The target is a bacterial protein containing a 2Fe-2S iron-sulfur cluster binding domain. The site addressed here is built largely from loops, which offer nonpolar side chains and exposed backbone beside a short, acidic helix.

Target sequence: MLPPGSLHLERFRAPDRPGLPPSDGGFEVELRRTGTTLRVPPDRTLLDVVREAVPGVPSSCEQGVCGTCETKVLAGTPDHHDVLLTDEEREEGTTMMICVGRSRSARPTLDL

Starting design, a 63-residue minibinder: NSYYKKKKIKKLRLIIYALIKRIRKLYNRNILKGRASKKIIDKLRRIIRQLLYFIKQYYKALN

Folding the sequences together gives this model.
């Protein structure tokens, strides 16, 4: 087995594991109230993918600096990239800025 | 044109409201309960500066 530290130059990837996002940086998101599950590929933002299913989702700055995209997280572990949440809020994982946030878990659930 | 100007003004109102809400949440969770660390105070100051910037943009968009 090749060491994990050579992943930048390797031709294969470690298999996906339960509870972890796929190794390519994508993930799935469940929209609880809409009743659908979407794939968020590594090259698209969570906000853009969600807006295709729920066009009314607000966001104005899209840079994680204004808070208009703040969305309640019902399940999963967000990967936060905003500048608004406190360390305590980030650890709690009950809300996130979907314009810049991603997921540390394979399938978080949003209250959308 | 008038449609795009109105859309920009609406977006700025949403930004301002969201930042005020964030400031109130931070204040209520931390400062009001006597848990104001330097890190929290610095974050609040940064968010207030962001709010003032967008208020300025809002008044510019009205003119």
């Amino acid at each position: 087995m090749l060491p994990p530290g050579s992943l930048h130059l390797e031709r294969f990837r470690a298999p996906d594991r339960p509870g972890l996002p796929p190794s390519d940086g994508g993930f799935e998101v469940e929209l609880r109230r809409t009743g659908t599950t979407l794939r968020v590929p590594p090259d698209r933002t969570l906000l853009d993918v969600v807006r295709e299913a729920v066009p009314g989702v607000p966001s104005s700055c899209e840079q994680g600096v204004c808070g208009t995209c703040e969305t309640k997280v019902l399940a999963g572990t967000p990967d936060h990239h905003d500048v608004l949440l406190t360390d305590e809020e980030r650890e709690e994982g009950t809300t996130m800025m979907i314009c810049v946030g991603r997921s540390r878990s394979a399938r978080p659930t949003l209250d959308l | 044109n008038s449609y795009y100007k109105k859309k920009k003004i609406k977006k700025l109102r949403l930004i301002i409201y969201a930042l005020i809400k964030r400031i109130r949440k931070l204040y209520n969770r931390n400062i009001l309960k006597g848990r104001a660390s330097k890190k929290i105070i610095d974050k609040l100051r940064r968010i207030i500066r962001q709010l003032l910037y967008f208020i300025k943009q809002y008044y510019k968009a009205l003119n």

All structures and binding outcomes described here come from computation, and none has been measured.

The binder starts with two helices against the site. On the first, Ile15, Ala18 and Leu19 meet the target's loop from Ser60 to Thr68, while Arg22, Lys25 and Arg29 pair with target glutamates. The second runs along the target's Val83 to Asp87. Each variant is made from, and compared with, the current lead, initially this design.

Q50I probably impairs binding to the target. Gln50, on the binder's second helix, hydrogen-bonds to the backbone of target Val65, which an isoleucine side chain cannot do. The variant cannot be placed reliably on the target, so the cause remains uncertain, and the starting design stays.

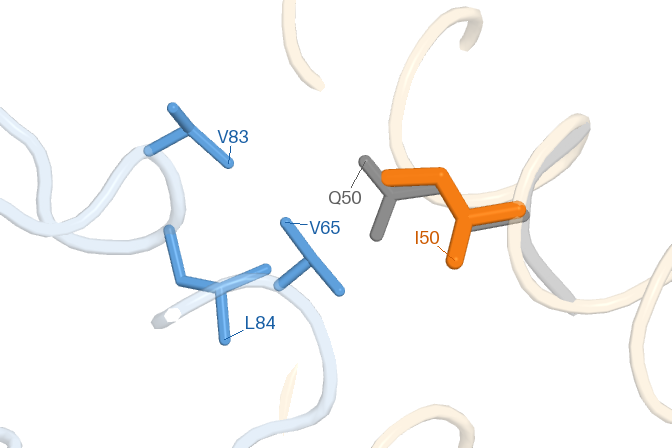
Q50I overlaid on the earlier pose, with the old side chain gray, the new one orange, and target Val65, Val83 and Leu84 blue. The close-ups each come from a single predicted structure, whose polar contacts are dashed; the description keeps to bonds found in a majority of the models.

With N30Y in place, the target is predicted to be engaged far better than by the current lead. Asn30, on the binder's first helix, has no lasting partner. The longer tyrosine hydrogen-bonds to target Thr86 and Glu88 and rests against Thr86, so its reach, ring and hydroxyl probably all help. Elsewhere, binder Phe54 gains contact with target Val65, and binder Lys25 loses its salt bridge to target Glu89. This variant becomes the lead.

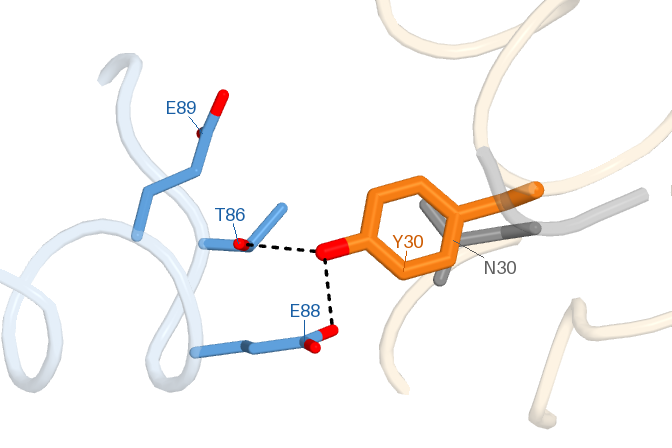
N30Y beside target Thr86, Glu88 and Glu89.

Predicted binding after Q50I, now on the new lead, is much weaker. Here binder Gln50 only grazes target Val65, Val83 and Leu84, and the variant has no dependable pose, so the contacts do not explain so large a loss. The mutation is dropped.

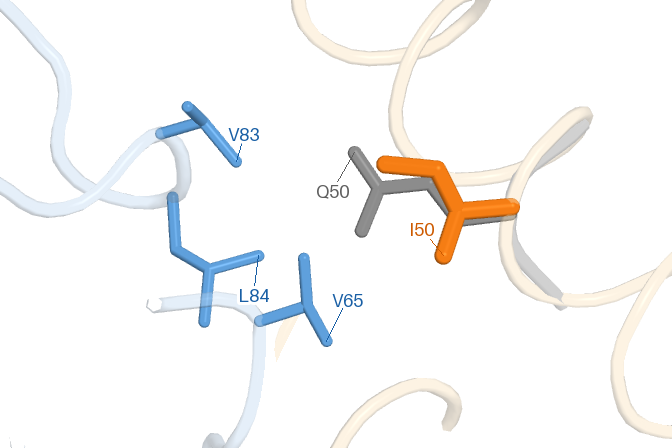
Q50I overlaid on the earlier pose, near target Val65, Val83 and Leu84.

Y30H amounts to a large computed setback. Binder Tyr30 had engaged target Thr86 and Glu88, whereas the histidine variant finds no convincing placement. Histidine is also aromatic and can form hydrogen bonds, but it is shorter and may fail to reach the same partners. Tyrosine stays.

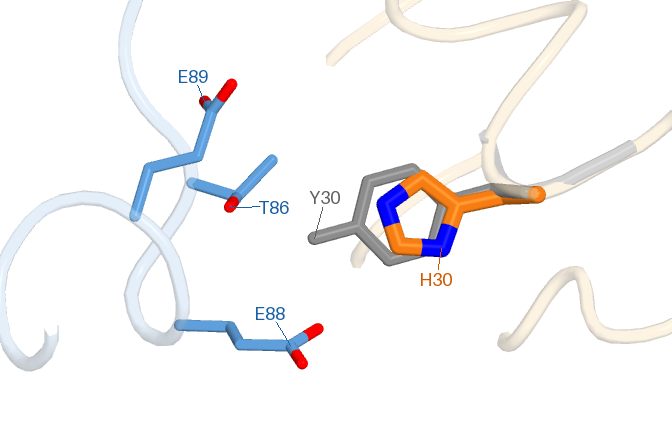
Y30H overlaid on the earlier pose, near target Thr86, Glu88 and Glu89.

Following L19P, the modelled complex is less stable. Binder Leu19 lightly brushes target Val65 and Leu84, and proline only skims target Cys66. The binder shifts, and its Arg22 comes off target Leu84. Proline lacks the amide hydrogen a helix relies on, so distortion of the first helix is a plausible cause. Leucine is retained.

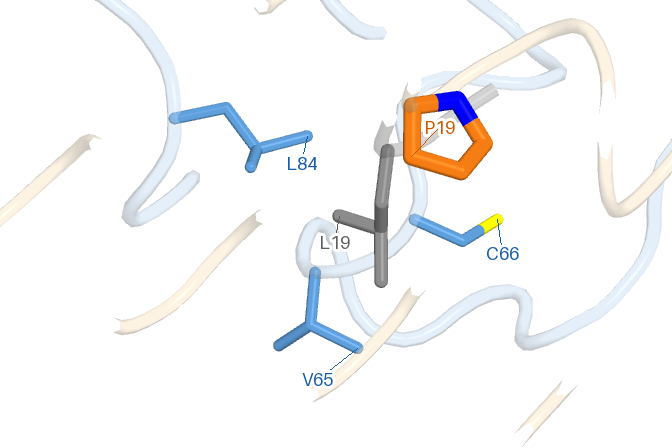
L19P beside target Val65, Cys66 and Leu84.

R22G is predicted to impair binding severely. From the binder's first helix, Arg22 lies against target Leu84 and forms a salt bridge with target Glu89. Glycine can do neither and also tends to loosen helices; either effect could explain why no reliable pose emerges. The lead is unchanged.

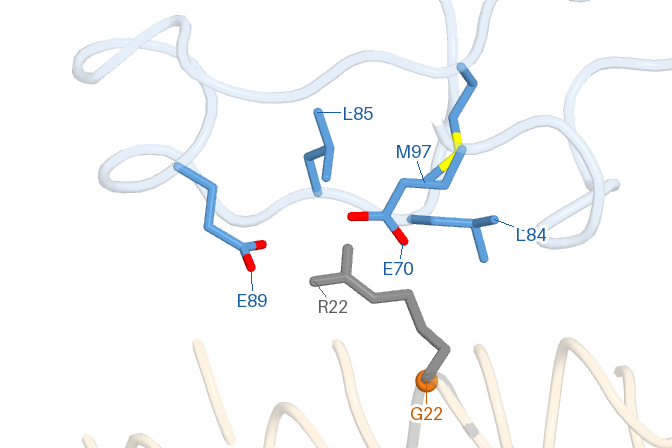
R22G overlaid on the earlier pose, near target Glu70, Leu84, Leu85, Glu89 and Met97.

With R35S, the binder is expected to hold the target about as well as the current lead does. Arg35, in the binder's loop, gives up a salt bridge to target Glu88, and serine finds no partner. That bridge seems dispensable, perhaps because binder Arg29 and Tyr30 already engage the same glutamate. The mutation is not adopted.

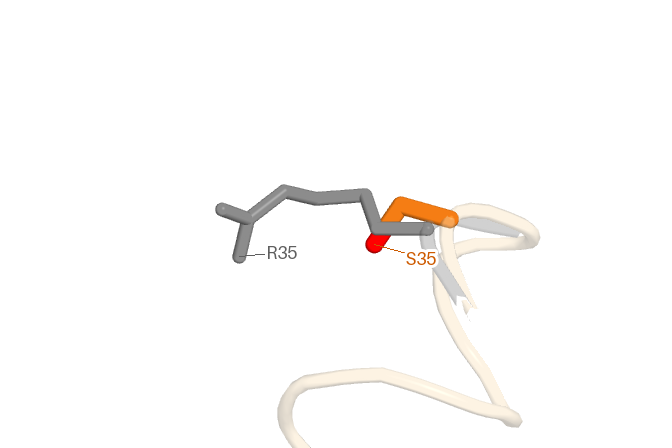
R35S with the old binder overlaid on the new pose and no target residue close enough to draw.

Computed binding after I15T/L19R/K43A is much weaker. On the binder, Thr15 replaces packing against target Ser60 with a hydrogen bond, and Arg19 turns a glancing contact into a hydrogen bond to the backbone of target Val65. Binder Ala43 loses the lysine's hold on target Val83, Leu85 and Thr86. The pose moves, and packing on target Leu84 and Val65 is lost. The new hydrogen bonds apparently cannot compensate, and the set is discarded.

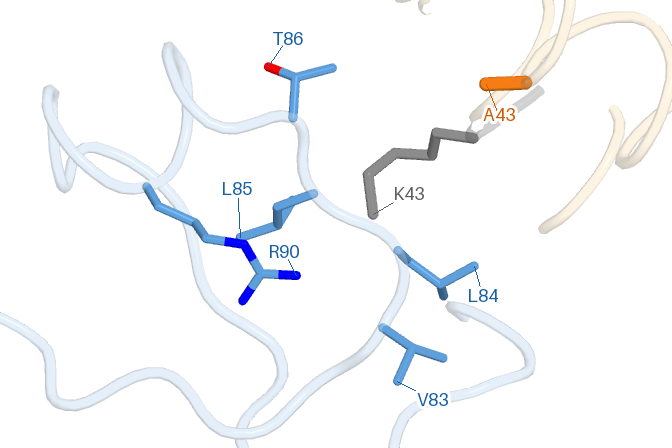
K43A, from the triple variant, beside target Val83, Leu84, Leu85, Thr86 and Arg90.

K43A alone is a predicted setback. Lys43, on the binder's second helix, hydrogen-bonds to the backbone of target Val83 and Leu85 and lies against Leu85 and Thr86; alanine keeps none of this. These contacts seem to outweigh any repulsion from nearby target Arg90, and lysine stays. The loss is smaller than the triple variant's, suggesting that I15T, L19R or both added a cost there.

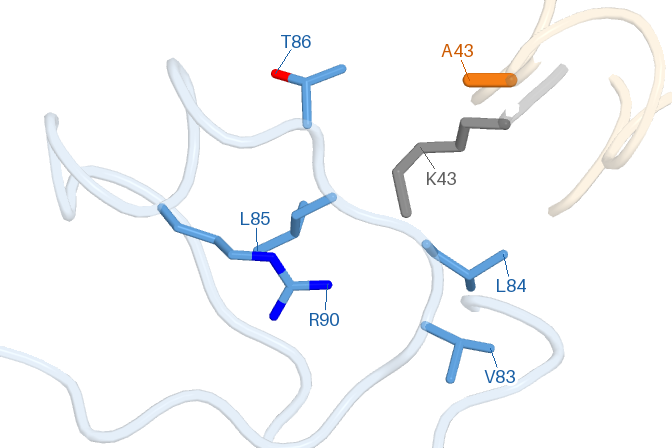
K43A beside target Val83, Leu84, Leu85, Thr86 and Arg90.

Following K11Y/R29K/Q50V, the complex is predicted to be far less stable. Binder Tyr11 packs against and hydrogen-bonds to target Gln63, and binder Val50 meets target Leu84, both replacing faint contacts. However, binder Lys29 loses the arginine's salt bridges to target Glu88 and Glu92 despite keeping its charge. That is a plausible culprit, though the mutations are not separated here. None is kept.

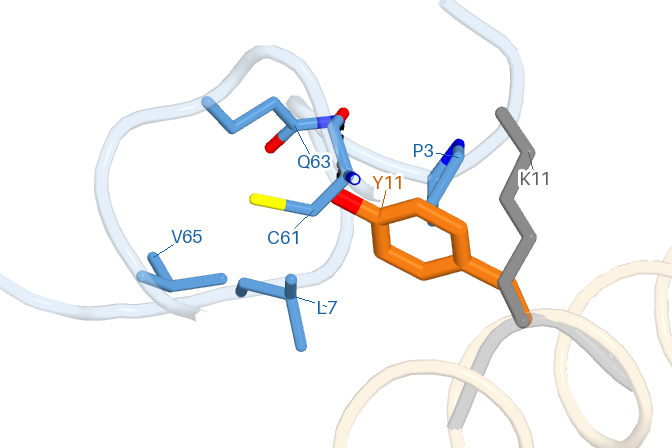
K11Y with the old binder overlaid on the new pose, near target Pro3, Leu7, Cys61, Gln63 and Val65.

R29Y probably brings a large impairment in modelled binding. The tyrosine lies against target Thr86 and Glu88 but cannot replace the salt bridges to Glu88 and Glu92. The binder shifts and gains some contacts, while its Tyr30 loses target Thr86. Arginine, whose long side chain ends in a broad charged group, appears better suited to this acidic helix and is retained.

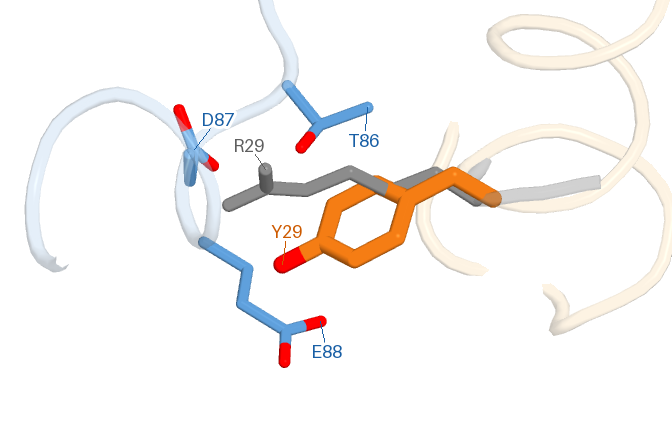
R29Y with the old binder overlaid on the new pose, near target Thr86, Asp87 and Glu88.

With R46L in place, predicted engagement is better than with the current lead. Arg46, on the binder's second helix, has no persistent contact, and leucine merely brushes target Val83, while binder Lys43 loses packing against target Leu85 and Thr86. The contacts do not account for the gain, although less crowding of positive charge on the helix might. This variant takes the lead.

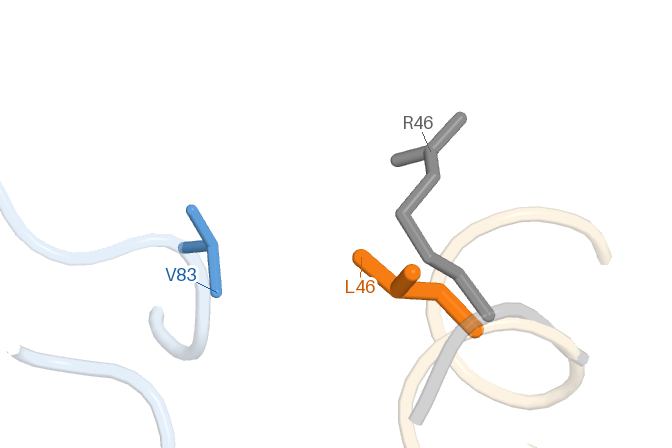
R46L beside target Val83.

Binding after L14E/Q50I/K56Y is predicted to be stronger. Binder Glu14 hydrogen-bonds to target Ser60, which leucine only grazed. Binder Ile50 trades the glutamine's backbone hydrogen bond for nonpolar packing on target Val65, and binder position 56 has no steady contact before or after. Binder Ile15 also picks up target Cys61. Q50I was unfavorable alone in earlier leads, so either its effect depends on neighbors such as binder Leu46, one turn away, or its companions offset it. All three mutations are carried forward.

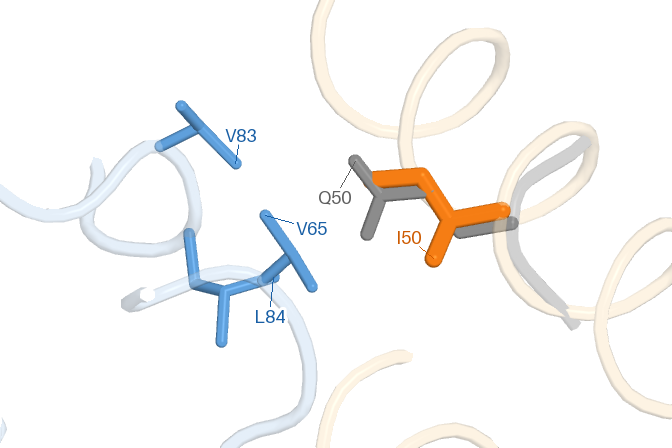
Q50I, from the triple variant, beside target Val65, Val83 and Leu84.

I15L/Y30T/F54R is a major predicted setback. In the lead, binder Ile15 sits against target Ser60, Cys61 and Cys66, binder Tyr30 holds target Thr86 and Glu88, and binder Phe54 covers target Val65. The variant has no trustworthy pose and is set aside. Losing the tyrosine would fit the earlier results, but the other mutations may contribute.

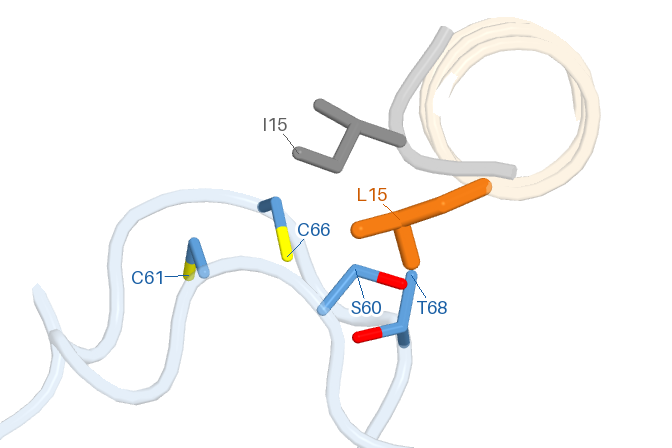
I15L overlaid on the earlier pose, near target Ser60, Cys61, Cys66 and Thr68.

Following E14D/R29P/K39A, the computed complex is much less stable. The binder's shorter Asp14 loses the hydrogen bond to target Ser60, its Pro29 the salt bridges to target Glu88 and Glu92, and its Ala39 the bridge to target Asp87. Binder Tyr30 and Ile50 also lose contacts. Reduced charge pairing and a proline within a helix probably combine to hurt, and the lead stands.

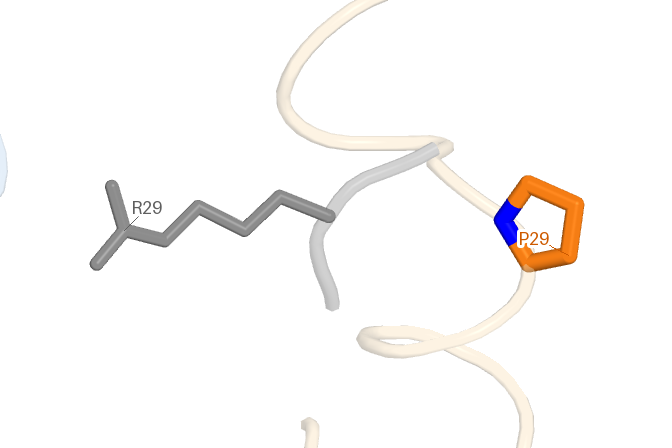
R29P with the old binder overlaid on the new pose and no target residue close enough to draw.

K11V/R29K/F54P is expected to impair binding greatly. It replaces binder side chains that met target Ser60, the Glu88 and Glu92 pair, and Val65, respectively, and no reliable placement results. Both the loss of the arginine and a proline in the second helix are reasonable suspects. The variant is dropped.

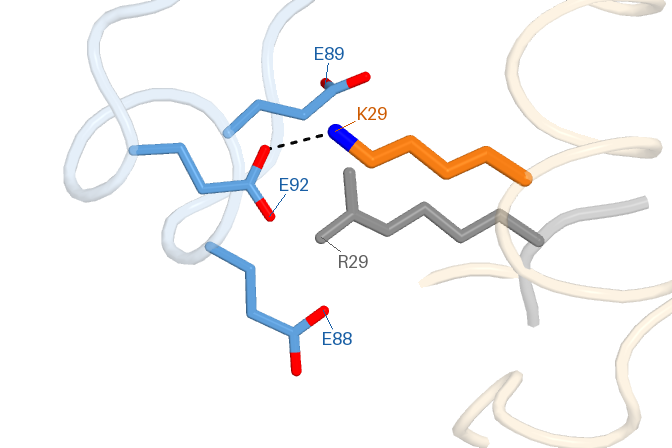
R29K beside target Glu88, Glu89 and Glu92.

With E14L, modelled engagement is about equal to that of the current lead. The restored leucine only skims target Ser60 and Thr68, so the glutamate's hydrogen bond to Ser60 seems to add little. By inference, the earlier gain owes more to Q50I, K56Y or both. The lead keeps Glu14.

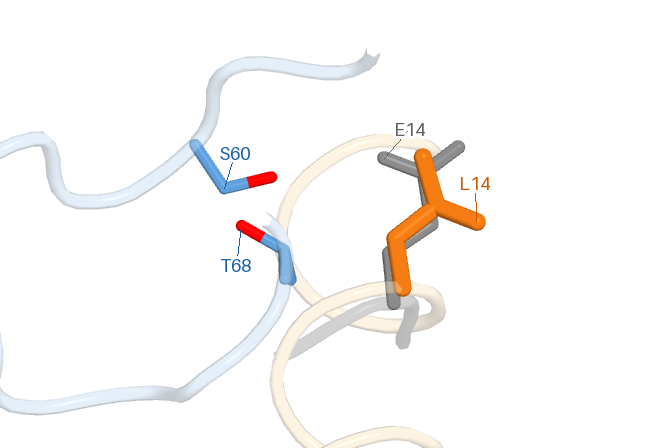
E14L beside target Ser60 and Thr68.

Predicted binding after A18N/R35K/L46I is weaker. Where binder Ala18 simply rested on target Thr68, asparagine adds hydrogen bonds to the backbone of target Cys66 and Gly67. Binder position 35 remains unengaged, binder Ile46 loses the light touch on target Val83, and binder Arg29 loses packing against target Glu88. Stripping water from the asparagine may cost more than its bonds repay, but no single mutation can be blamed. The lead is unchanged.

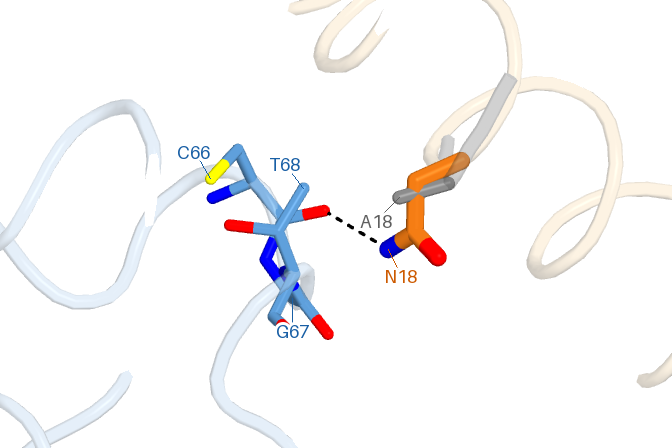
A18N beside target Cys66, Gly67 and Thr68.

The best design overall carries L14E/N30Y/R46L/Q50I/K56Y. It has a confidently modelled interface and is predicted to bind far better than the start.

Final sequence: NSYYKKKKIKKLREIIYALIKRIRKLYNRYILKGRASKKIIDKLRLIIRILLYFIYQYYKALN

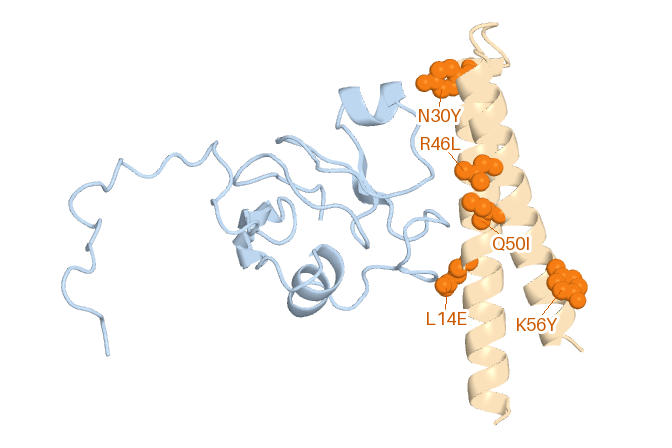
The final complex, with the target pale blue, the binder pale orange and side chains that differ from the start as orange spheres.

The predictions favor a binder that meets the target's acidic helix with long side chains. The clearest preferences are binder Tyr30, reaching target Thr86 and Glu88, and binder Arg29, pairing with target Glu88 and Glu92. Binder Arg22 combines charge pairing with packing on target Leu84, and binder Lys43 donates hydrogen bonds to exposed loop backbone. Binder Lys25 and Lys39 add salt bridges, though their separate value is untested.

Against the target's loops, the favored design presents nonpolar side chains at binder positions 15, 18, 19, 47 and 54. Leucine is preferred to arginine at binder position 46, while isoleucine at 50 is supported only in the company of the other mutations. Binder positions 14 and 35 tolerate some change. The predictions argue against prolines or glycine in the contacting helices, against shortening the binder's side chains at 22, 29, 30 or 43, and against giving up those established contacts for new hydrogen bonds elsewhere.